Designing an antibody Fv against ADP-ribosylation factor

The target is a eukaryotic ADP-ribosylation factor, or part of one: MNGTQGLIFVVDSCDQARMREARDELHRIINDREMKDSLLLVFANKQDLKEAMKPQEVTDALELSKLKDKVWYVVPSCATTGEGLVEGLSWLSNNVKAPVPPVKK

The starting heavy chain (HC) and light chain (LC), each numbered sequentially, are: VH: EVQLVESGGGLVQPGGSLRLSCAASGFTDDSNDFHWVRQAPGKGLEWVAYISARVGYTYYADSVKGRFTISADTSKNTAYLQMNSLRAEDTAVYYCARDAEDFGPPGILYWGQGTLVTVSS VL: DIQMTQSPSSLSASVGDRVTITCRASQSVQNALAWYQQKPGKAPKLLIYSASTLQSGVPSRFSGSRSGTDFTLTISSLQPEDFATYYCQQNLSSPYTFGQGTKVEIK

Computed backbone of the complex, before any changes:
Amino acid sequence: MNGTQGLIFVVDSCDQARMREARDELHRIINDREMKDSLLLVFANKQDLKEAMKPQEVTDALELSKLKDKVWYVVPSCATTGEGLVEGLSWLSNNVKAPVPPVKK
Amino acid sequence: EVQLVESGGGLVQPGGSLRLSCAASGFTDDSNDFHWVRQAPGKGLEWVAYISARVGYTYYADSVKGRFTISADTSKNTAYLQMNSLRAEDTAVYYCARDAEDFGPPGILYWGQGTLVTVSS
Amino acid sequence: DIQMTQSPSSLSASVGDRVTITCRASQSVQNALAWYQQKPGKAPKLLIYSASTLQSGVPSRFSGSRSGTDFTLTISSLQPEDFATYYCQQNLSSPYTFGQGTKVEIK
């Protein structure tokens, strides 16, 4: 089985207290050997709420710039209205490499 | 309606200190998130610092890290920039600014008119 | 740090011309790119955010586009009030760096 092509990570942008835990969880998952070639899509969710962390704040709090050799994307989203979801999933589908299959059918 | 007013600029000698204030009024949210952006005479814009008062996160440009401290007093809707160990290259107009509240990566929509800091012997 | 390189440094154009200013990021900034206009002695004014979204109240002759790490601000028909310096800024991650600016002069 060819490996994972994309990891979707959803954060509650209003839950600042758990952002350190989210960072640690994310870095543990994405640095796993099985995630070697995976794209990272982060939904900064609940952006419809006034108290939500801004996308750049989420990016900085999750320390995404420290992910060496990873391709990542942060999308502001609102799961209840669907805003941002198409943008995020379109990015993932456009950037996922087709699996390099074994040469056999 | 919405307004940002900087104060505290002036002439100071190298190695000195200065504290800038930015009074915000007319905003409907209580986030108190602020940028400081500076512009040396005849030069371009340089981002300096950001505070997210909601979380207490602060971020600085490398050129000022360790010398400048951004803070906010949410009860007064006021941001501050404490500038220590000032150098001639810190001479600039200092703007305080706030992001738009639009969905997506916001731009900086609200700007003060700036306060001049001159660092000279 | 992500560097933002604008070109040209300055340009002269006539009223009615199409003007194009480019900004190149040293690495991907996704769509986290804003454009500002600054007139002498004034604070910057936000024109475009999220690479291509026009800020409310900004004339429709301004538009922004992205191709990879290259971003373009276009003024479709230059007006006398468009004499200014234009800046790009990435706001994907701190430090939220600006480009060096492009001065647009009206002939």
């Amino acid at each position: 089985m060819n490996g994972t092509q994309g990891l979707i990570f959803v954060v509650d942008s209003c839950d600042q207290a758990r952002m350190r835990e989210a960072r640690d969880e994310l870095h543990r998952i994405i640095n796993d050997r099985e995630m070697k070639d995976s794209l990272l899509l982060v939904f900064a969710n609940k952006q419809d709420l006034k108290e939500a962390m801004k996308p750049q704040e989420v990016t900085d709090a999750l320390e995404l710039s420290k992910l060496k050799d990873k391709v990542w994307y942060v999308v502001p989203s609102c799961a209840t209205t669907g805003e941002g979801l198409v943008e995020g999933l379109s990015w993932l589908s456009n950037n996922v490499k087709a699996p390099v299959p074994p040469v056999k059918k | 309606e919405v307004q940002l007013v900087e104060s505290g600029g002036g002439l100071v000698q190298p190695g000195g200190s200065l504290r800038l204030s930015c009074a915000a009024s007319g905003f409907t949210d209580d986030s108190n998130d602020f940028h400081w952006v500076r512009q040396a005479p005849g030069k371009g814009l340089e981002w300096v610092a950001y505070i997210s008062a909601r979380v207490g996160y602060t971020y600085y440009a490398d050129s000022v890290k360790g010398r400048f401290t951004i803070s906010a007093d949410t009860s007064k809707n006021t941001a501050y920039l404490q500038m220590n160990s000032l150098r001639a290259e810190d001479t600039a107009v200092y703007y305080c600014a706030r992001d738009a509240e639009d969905f997506g990566p916001p731009g900086i929509l609200y700007w003060g008119q700036g306060t001049l800091v001159t660092v000279s012997s | 740090d992500i560097q933002m390189t604008q070109s040209p440094s300055s340009l002269s154009a006539s009223v009615g011309d199409r003007v194009t200013i480019t900004c190149r990021a040293s690495q991907s900034v996704q769509n986290a790119l804003a454009w500002y206009q600054q007139k002498p002695g004034k604070a910057p004014k936000l024109l475009i955010y999220s690479a291509s979204t026009l800020q409310s109240g900004v004339p429709s002759r301004f538009s922004g586009s992205r191709s990879g790490t290259d971003f373009t601000l276009t003024i479709s028909s230059l007006q006398p009030e468009d004499f200014a310096t234009y800046y790009c800024q990435q706001n994907l991650s701190s430090p939220y760096t600006f480009g060096q600016g492009t001065k647009v002069e009206i002939k």

All structures and effects on binding here are computed predictions, not measurements.

Trial 1 makes the replacement HC Y50→F. The tyrosine lies in CDR-H2, where it rests against the target's E57 and hydrogen bonds to it (residues without HC or LC belong to the target). The result is a predicted loss, and the starting design remains the parent. The variant cannot be placed reliably on the target. Phenylalanine keeps the ring but lacks the hydroxyl, so the hydrogen bond to E57 probably matters.

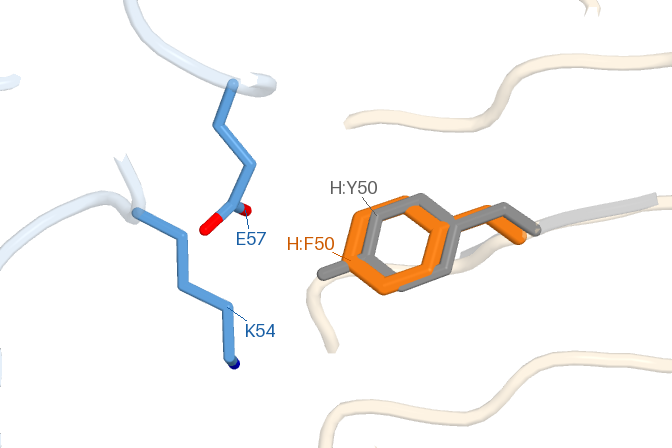
HC Y50→F near K54 and E57, with the old side chain in gray, the new one in orange and target residues in blue. The close-ups each come from a single predicted structure, whose polar contacts are dashed; the text follows the consensus of the predictions, so the two can differ.

Trial 2 tests HC Y57→R, also in CDR-H2, where the ring lies against M53 and A61. The calculation disfavors the replacement, and it is dropped. Arginine only grazes A61 and no longer covers M53. A flexible, charged side chain is likely a poor partner for these nonpolar residues.

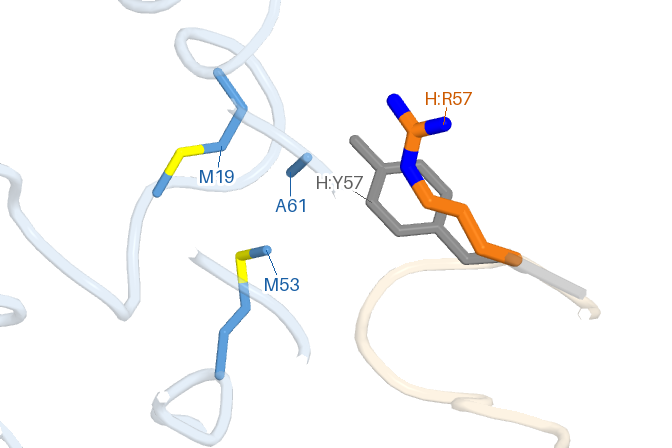
HC Y57→R with M19, M53 and A61.

Trial 3 combines HC D99→L and HC F103→L in CDR-H3 with LC N91→Q and LC S94→F in CDR-L3. HC D99 forms a salt bridge with K54 and a hydrogen bond with Q56, while HC F103 contacts Q47, P76, S77 and E83. LC N91 brushes Q56, and LC S94 hydrogen bonds to D60. The variant scores below the parent and is set aside. The binder shifts, and of the new residues only LC F94 keeps a steady contact, lying against D60. Trading polar bonds for nonpolar side chains may be the cost, but no single replacement can be blamed.

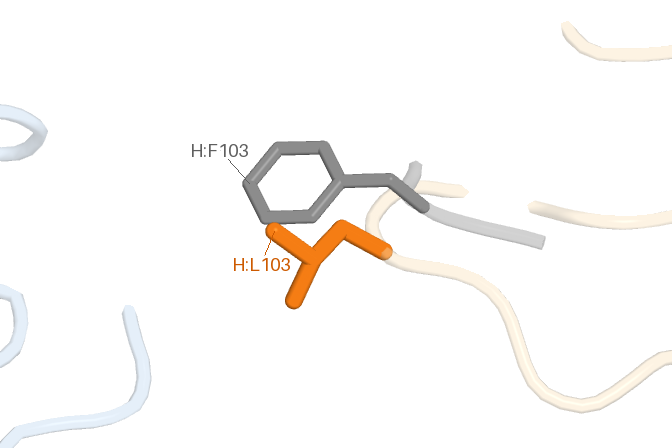
HC F103→L, with the old binder overlaid on the new pose and no target residue near enough to draw.

Trial 4 makes LC Y96→R in CDR-L3, where the tyrosine touches Q56 and hydrogen bonds to D60. The prediction is essentially unchanged, so the parent stays. Arginine still touches Q56 but makes no salt bridge with D60. LC S94 gains a hydrogen bond to Q56 as HC D99 loses one, suggesting that these polar contacts can rearrange at little cost.

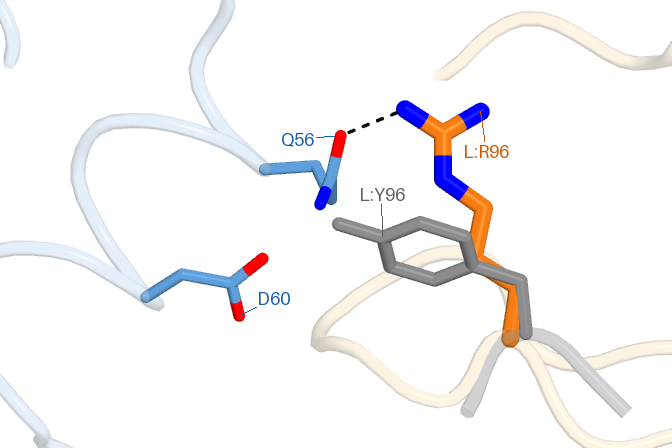
LC Y96→R with Q56 and D60.

Trial 5 brings together HC T28→Y, HC V55→T, HC D99→H and LC L92→V. HC T28 has no regular partner, HC V55 sits against Q16 and M53, HC D99 engages K54 and Q56, and LC L92 leans on W72. The modelled interaction gets weaker, and none is kept. No dependable pose emerges. Losing the acid beside K54 or reducing the nonpolar cover on M53 and W72 could each contribute.

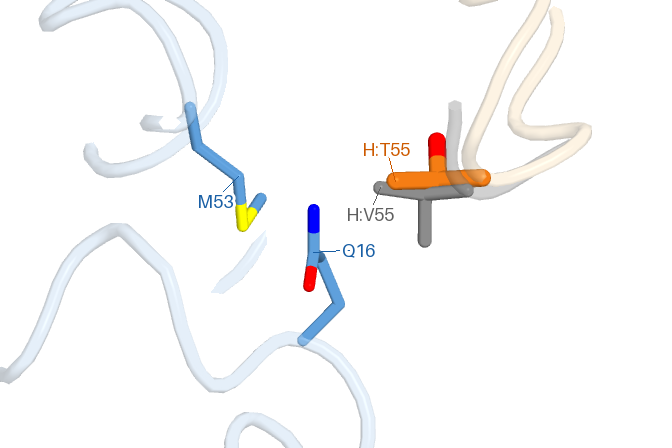
HC V55→T with Q16 and M53, the variant overlaid on the parent's pose.

Trial 6 tests HC S52→K, HC P106→Y, LC Q30→M and LC Y96→T. HC S52 hydrogen bonds to E57, HC P106 touches Q56, and LC Y96 contacts Q56 and D60. LC Q30 lies on Y73 and hydrogen bonds to the backbone of W72 and V74. This set comes out far behind in the prediction and is discarded. Its placement is uncertain, which obscures the cause, although methionine cannot reproduce the glutamine's bonds to the target strand.

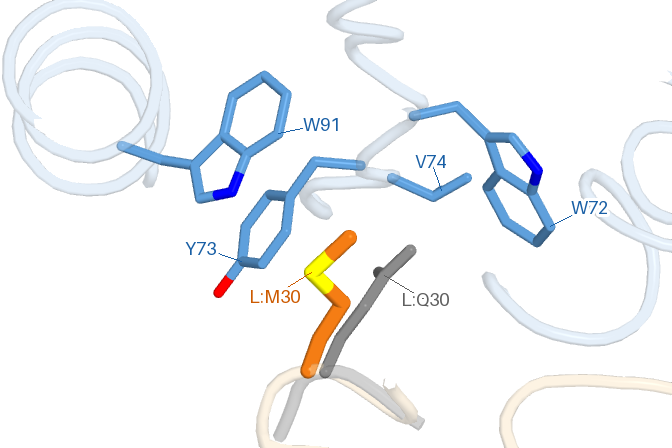
LC Q30→M with W72, Y73, V74 and W91, the variant overlaid on the parent's pose.

Trial 7 pairs HC S52→R in CDR-H2 with LC A32→Y in CDR-L1. The serine hydrogen bonds to E57, and the alanine has no steady contact. The pair gives a predicted gain and becomes the parent. Arginine forms a salt bridge with E57, hydrogen bonds to the backbone of A52 in place of HC R54, and lies along K54 despite their like charges. The tyrosine just reaches P55 and Q56, and LC S93 gains a hydrogen bond to S65. Arginine's reach and charge are the likelier explanation, though the two replacements are not separated.

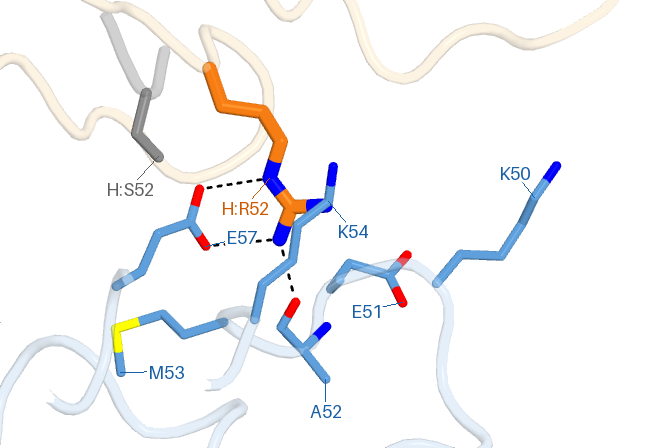
HC S52→R with the target stretch from K50 to K54, and E57.

Trial 8 lengthens an acid in CDR-H1 with HC D30→E. In the current parent, the aspartate forms a salt bridge with K50. The variant scores about level with the parent and is not adopted. Glutamate makes no lasting contact, so this salt bridge probably adds little.

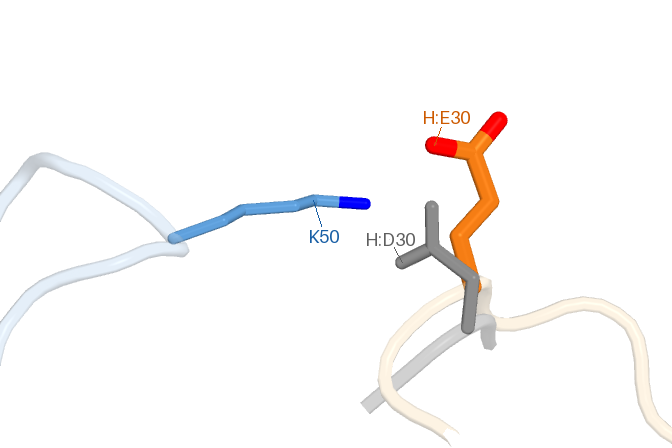
HC D30→E with K50.

Trial 9 combines HC R52→Y with LC S94→R. The arginine contacts A52, K54 and E57, while the serine hydrogen bonds to D60 through both backbone and side chain. A large predicted loss follows, and the parent stands. The variant has no convincing pose. Tyrosine cannot form the salt bridge with E57, and arginine may be too bulky for the serine's place, even beside an acid.

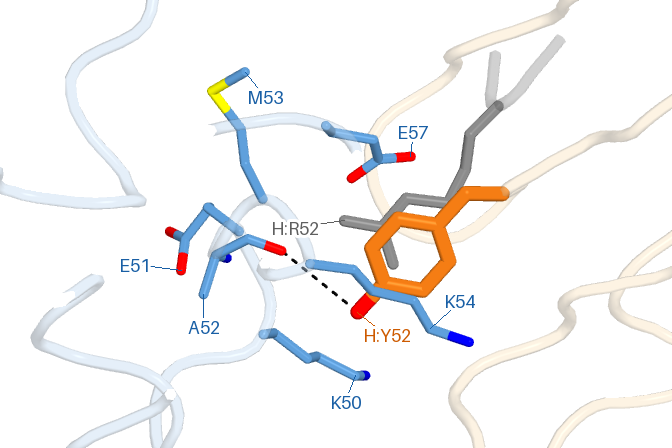
HC R52→Y with A52, K54, E57 and neighboring target residues.

Trial 10 makes HC Y50→L and LC S94→T, at residues that hydrogen bond to E57 and D60, respectively. The calculation strongly disfavors the pair, and it is dropped. Neither new residue holds a contact, and HC R52 loses its grip on A52 and K54. The missing tyrosine hydroxyl fits trial 1, although threonine's extra methyl group could also interfere.

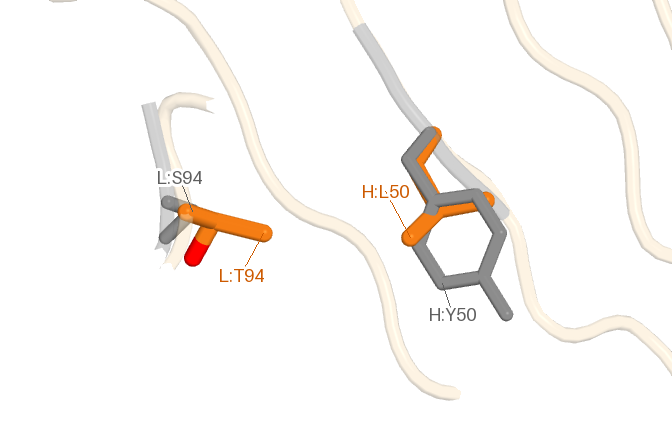
LC S94→T and HC Y50→L, with the old binder overlaid on the new pose and no target residue near enough to draw.

Trial 11 tests HC Y57→I. In this parent the tyrosine spreads across Q16, M53, E57 and A61. Isoleucine comes out ahead in the prediction and is carried forward. It touches only M53 and E57, but HC Y59 gains a hydrogen bond to the backbone of E57, and HC R54 settles against K50 despite the shared charge. Unlike the arginine of trial 2, isoleucine keeps nonpolar contact with M53, and its compact shape may let CDR-H2 seat better.

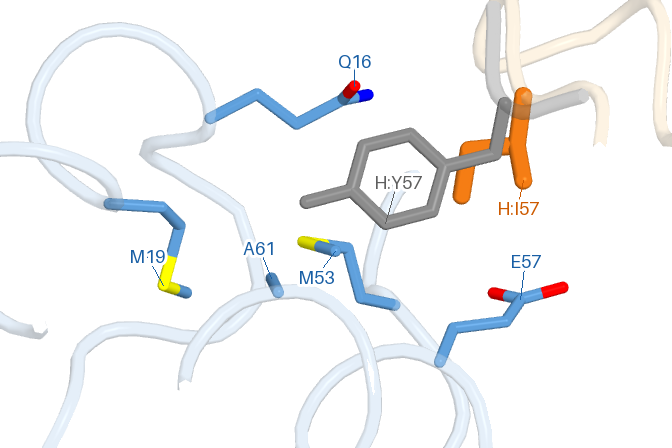
HC Y57→I with Q16, M19, M53, E57 and A61.

Trial 12 combines HC R52→S, HC I57→V, HC A100→L and LC Y32→A. HC R52 contacts A52, K54 and E57, HC I57 touches M53 and E57, HC A100 has no steady partner, and LC Y32 rests on Q56. The modelled interaction gets much weaker, so the parent is retained. The pose moves, and among the new residues only the serine holds a contact, a hydrogen bond to E57. Undoing trial 7 while shortening the side chain on M53 plausibly explains the loss.

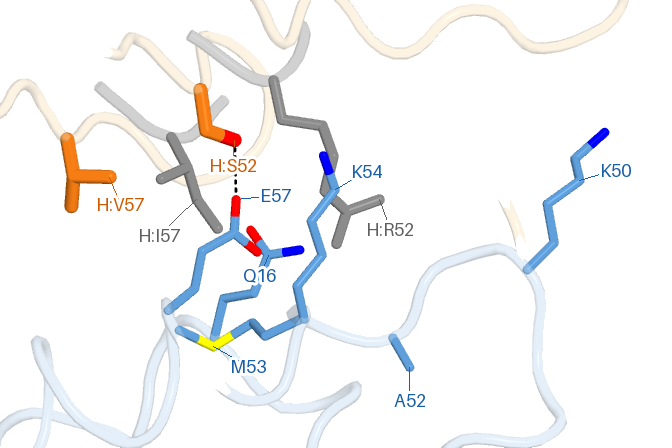
HC R52→S and HC I57→V with A52, M53, K54, E57 and nearby target residues.

Trial 13 makes LC Q27→S in CDR-L1 and LC S93→N in CDR-L3. The glutamine touches S65 and hydrogen bonds to its backbone, and the serine hydrogen bonds to D60 and S65. The variant scores far below the parent and is discarded. It cannot be positioned with confidence. Both new residues are still polar, which suggests that side-chain length matters at one or both sites.

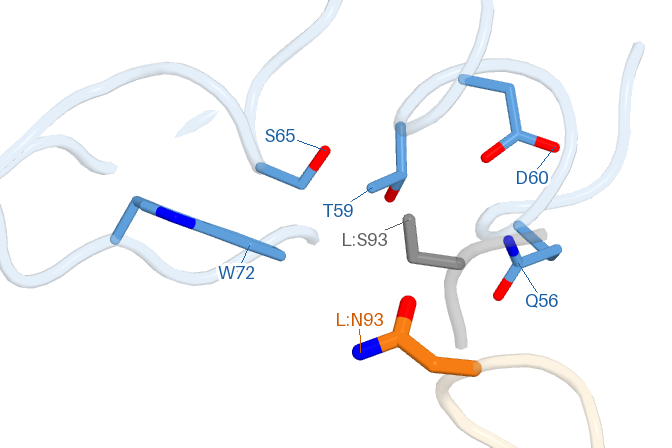
LC S93→N with Q56, T59, D60, S65 and W72.

Trial 14 reverses a charge with HC R52→E, at the residue that contacts K54, bonds to the backbone of A52 and pairs with E57. The predicted loss is large, and arginine stays. Glutamate lies against the like-charged E57, with neither the salt bridge nor the backbone bond. HC D33 picks up a salt bridge with K54, evidently too little to compensate. This lone replacement suggests that E57, rather than K54, sets the preferred charge here.

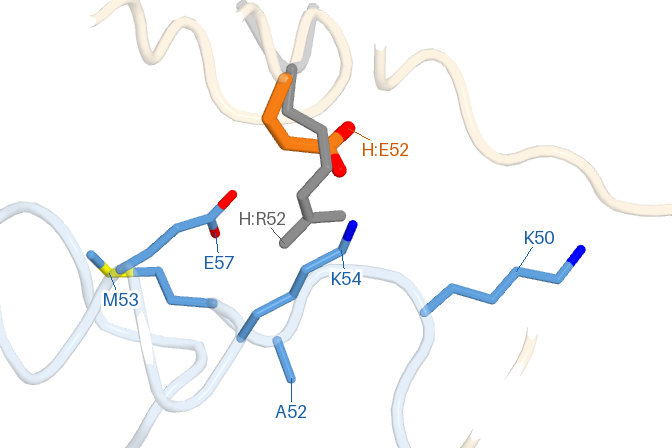
HC R52→E with K50, A52, M53, K54 and E57.

Trial 15 tests HC Y59→N in CDR-H2, where the tyrosine lies over E57 and D60 and hydrogen bonds to the backbone of E57. The calculation finds little difference, and the parent is kept. Asparagine only skims D60, and LC S94 loses a hydrogen bond to that residue. The contacts do not explain why these losses are tolerated.

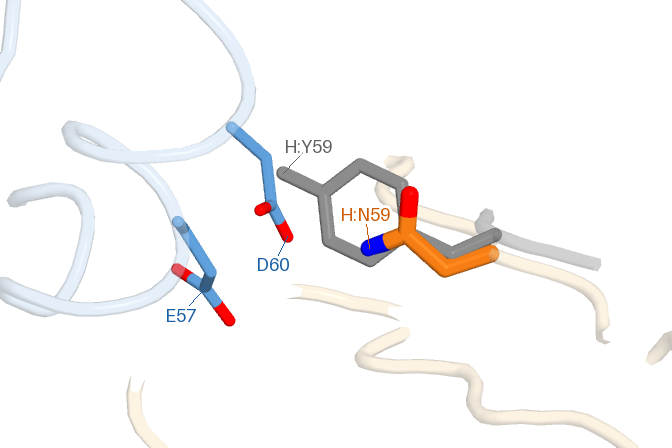
HC Y59→N with E57 and D60.

Trial 16 shrinks several side chains with HC R54→S, HC I57→A, HC P106→A and LC Y32→T. HC R54 rests on K50, HC I57 on M53 and E57, and the other two on Q56. The set falls far behind in the prediction and is not kept. No reliable pose is found, perhaps because so much contact surface disappears at once.

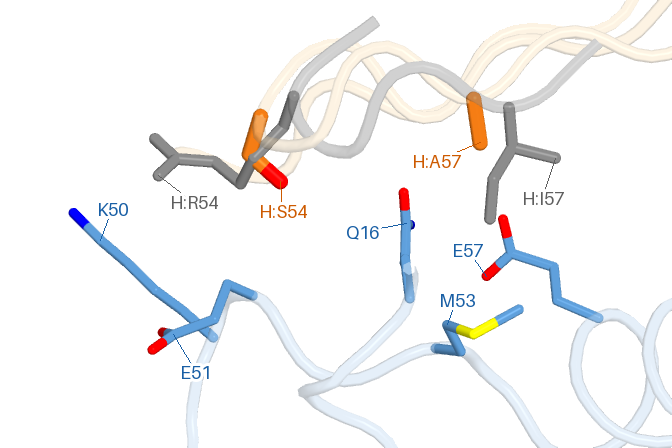
HC I57→A and HC R54→S with Q16, K50, E51, M53 and E57.

Trial 17 pairs HC R52→I with LC S94→M, replacing the arginine that engages A52, K54 and E57 and the serine that bonds to D60. The pair is heavily disfavored by the calculation, leaving the parent in place. The pose is unresolved. Both replacements put nonpolar side chains where target acids had polar partners, a likely source of the loss.

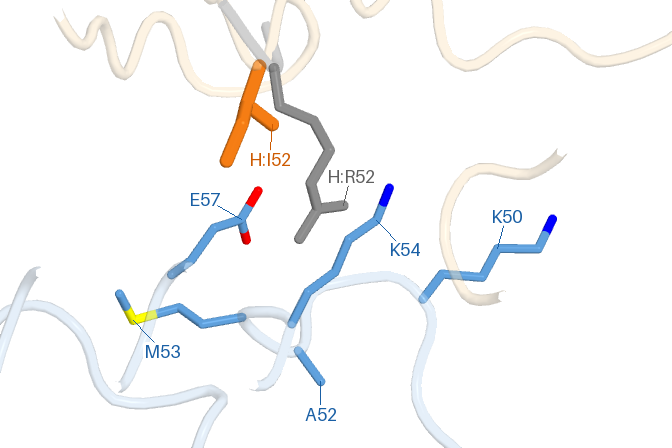
HC R52→I with A52, K54, E57 and their neighbors, the variant overlaid on the parent's pose.

Trial 18 combines HC D33→E, HC V55→I, HC T58→I and HC F103→R. In this parent only HC V55 has steady contacts, touching E51 and hydrogen bonding through its backbone to Q16. The modelled interaction gets stronger, and all four are kept. HC E33 forms a salt bridge with K54, HC I55 preserves the valine's contacts, and HC I58 stays clear of the target. HC R103 lightly touches Q47, D48 and E83. The longer acid's reach to K54 is a plausible cause, but its share is not isolated.

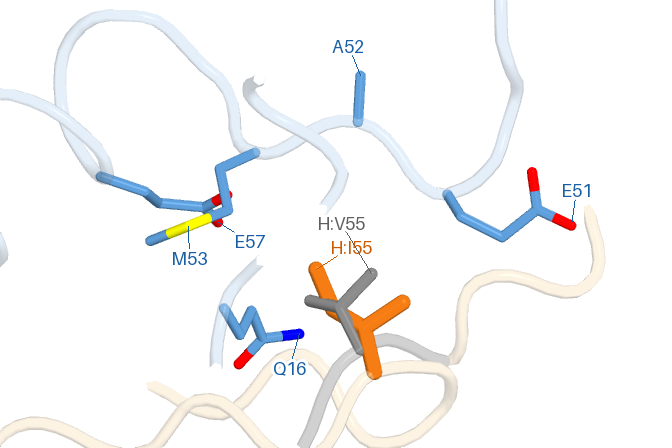
HC V55→I with Q16, E51, A52, M53 and E57.

The best design is that of trial 18, with a confidently modelled interface and a large predicted gain over the start. It carries HC D33→E, HC S52→R, HC V55→I, HC Y57→I, HC T58→I, HC F103→R and LC A32→Y.

Its sequences are: VH: EVQLVESGGGLVQPGGSLRLSCAASGFTDDSNEFHWVRQAPGKGLEWVAYIRARIGIIYYADSVKGRFTISADTSKNTAYLQMNSLRAEDTAVYYCARDAEDRGPPGILYWGQGTLVTVSS VL: DIQMTQSPSSLSASVGDRVTITCRASQSVQNYLAWYQQKPGKAPKLLIYSASTLQSGVPSRFSGSRSGTDFTLTISSLQPEDFATYYCQQNLSSPYTFGQGTKVEIK

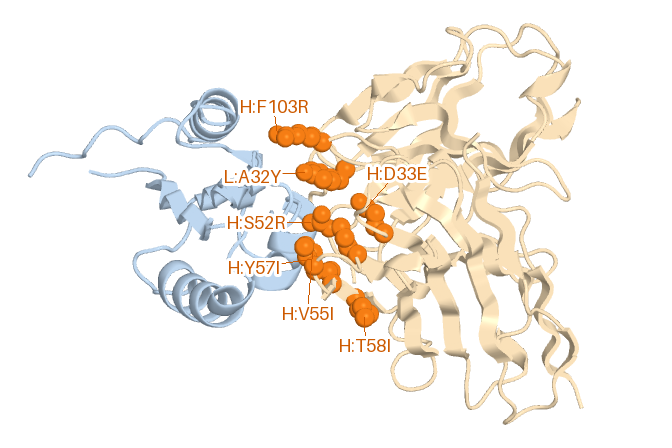
The final complex, with the target in pale blue, the binder in pale orange and side chains that differ from the start as orange spheres.

Against this target, the predictions favor a binder built around E57 and the loop just before it. The best-supported choices are tyrosine at HC 50, whose hydroxyl bonds to E57; arginine at HC 52, which pairs with E57 and reaches the backbone of A52; and isoleucine at HC 57, a compact nonpolar partner for M53. Glutamate at HC 33, facing K54, also appears suitable, though it is tested only with other replacements.

On the light chain, the predictions favor keeping serines at LC 93 and LC 94 beside D60, glutamines at LC 27 and LC 30 to bond with the backbone of S65 and V74, leucine at LC 92 against W72, and tyrosine at LC 32 against Q56. These preferences all rest on combined replacements. HC 30, HC 59 and LC 96 each tolerate the one alternative tried alone.

The calculations argue against removing the hydroxyl at HC 50, placing an acid at HC 52 or putting arginine at HC 57. They also counsel against enlarging LC S94 or shrinking several contact residues together.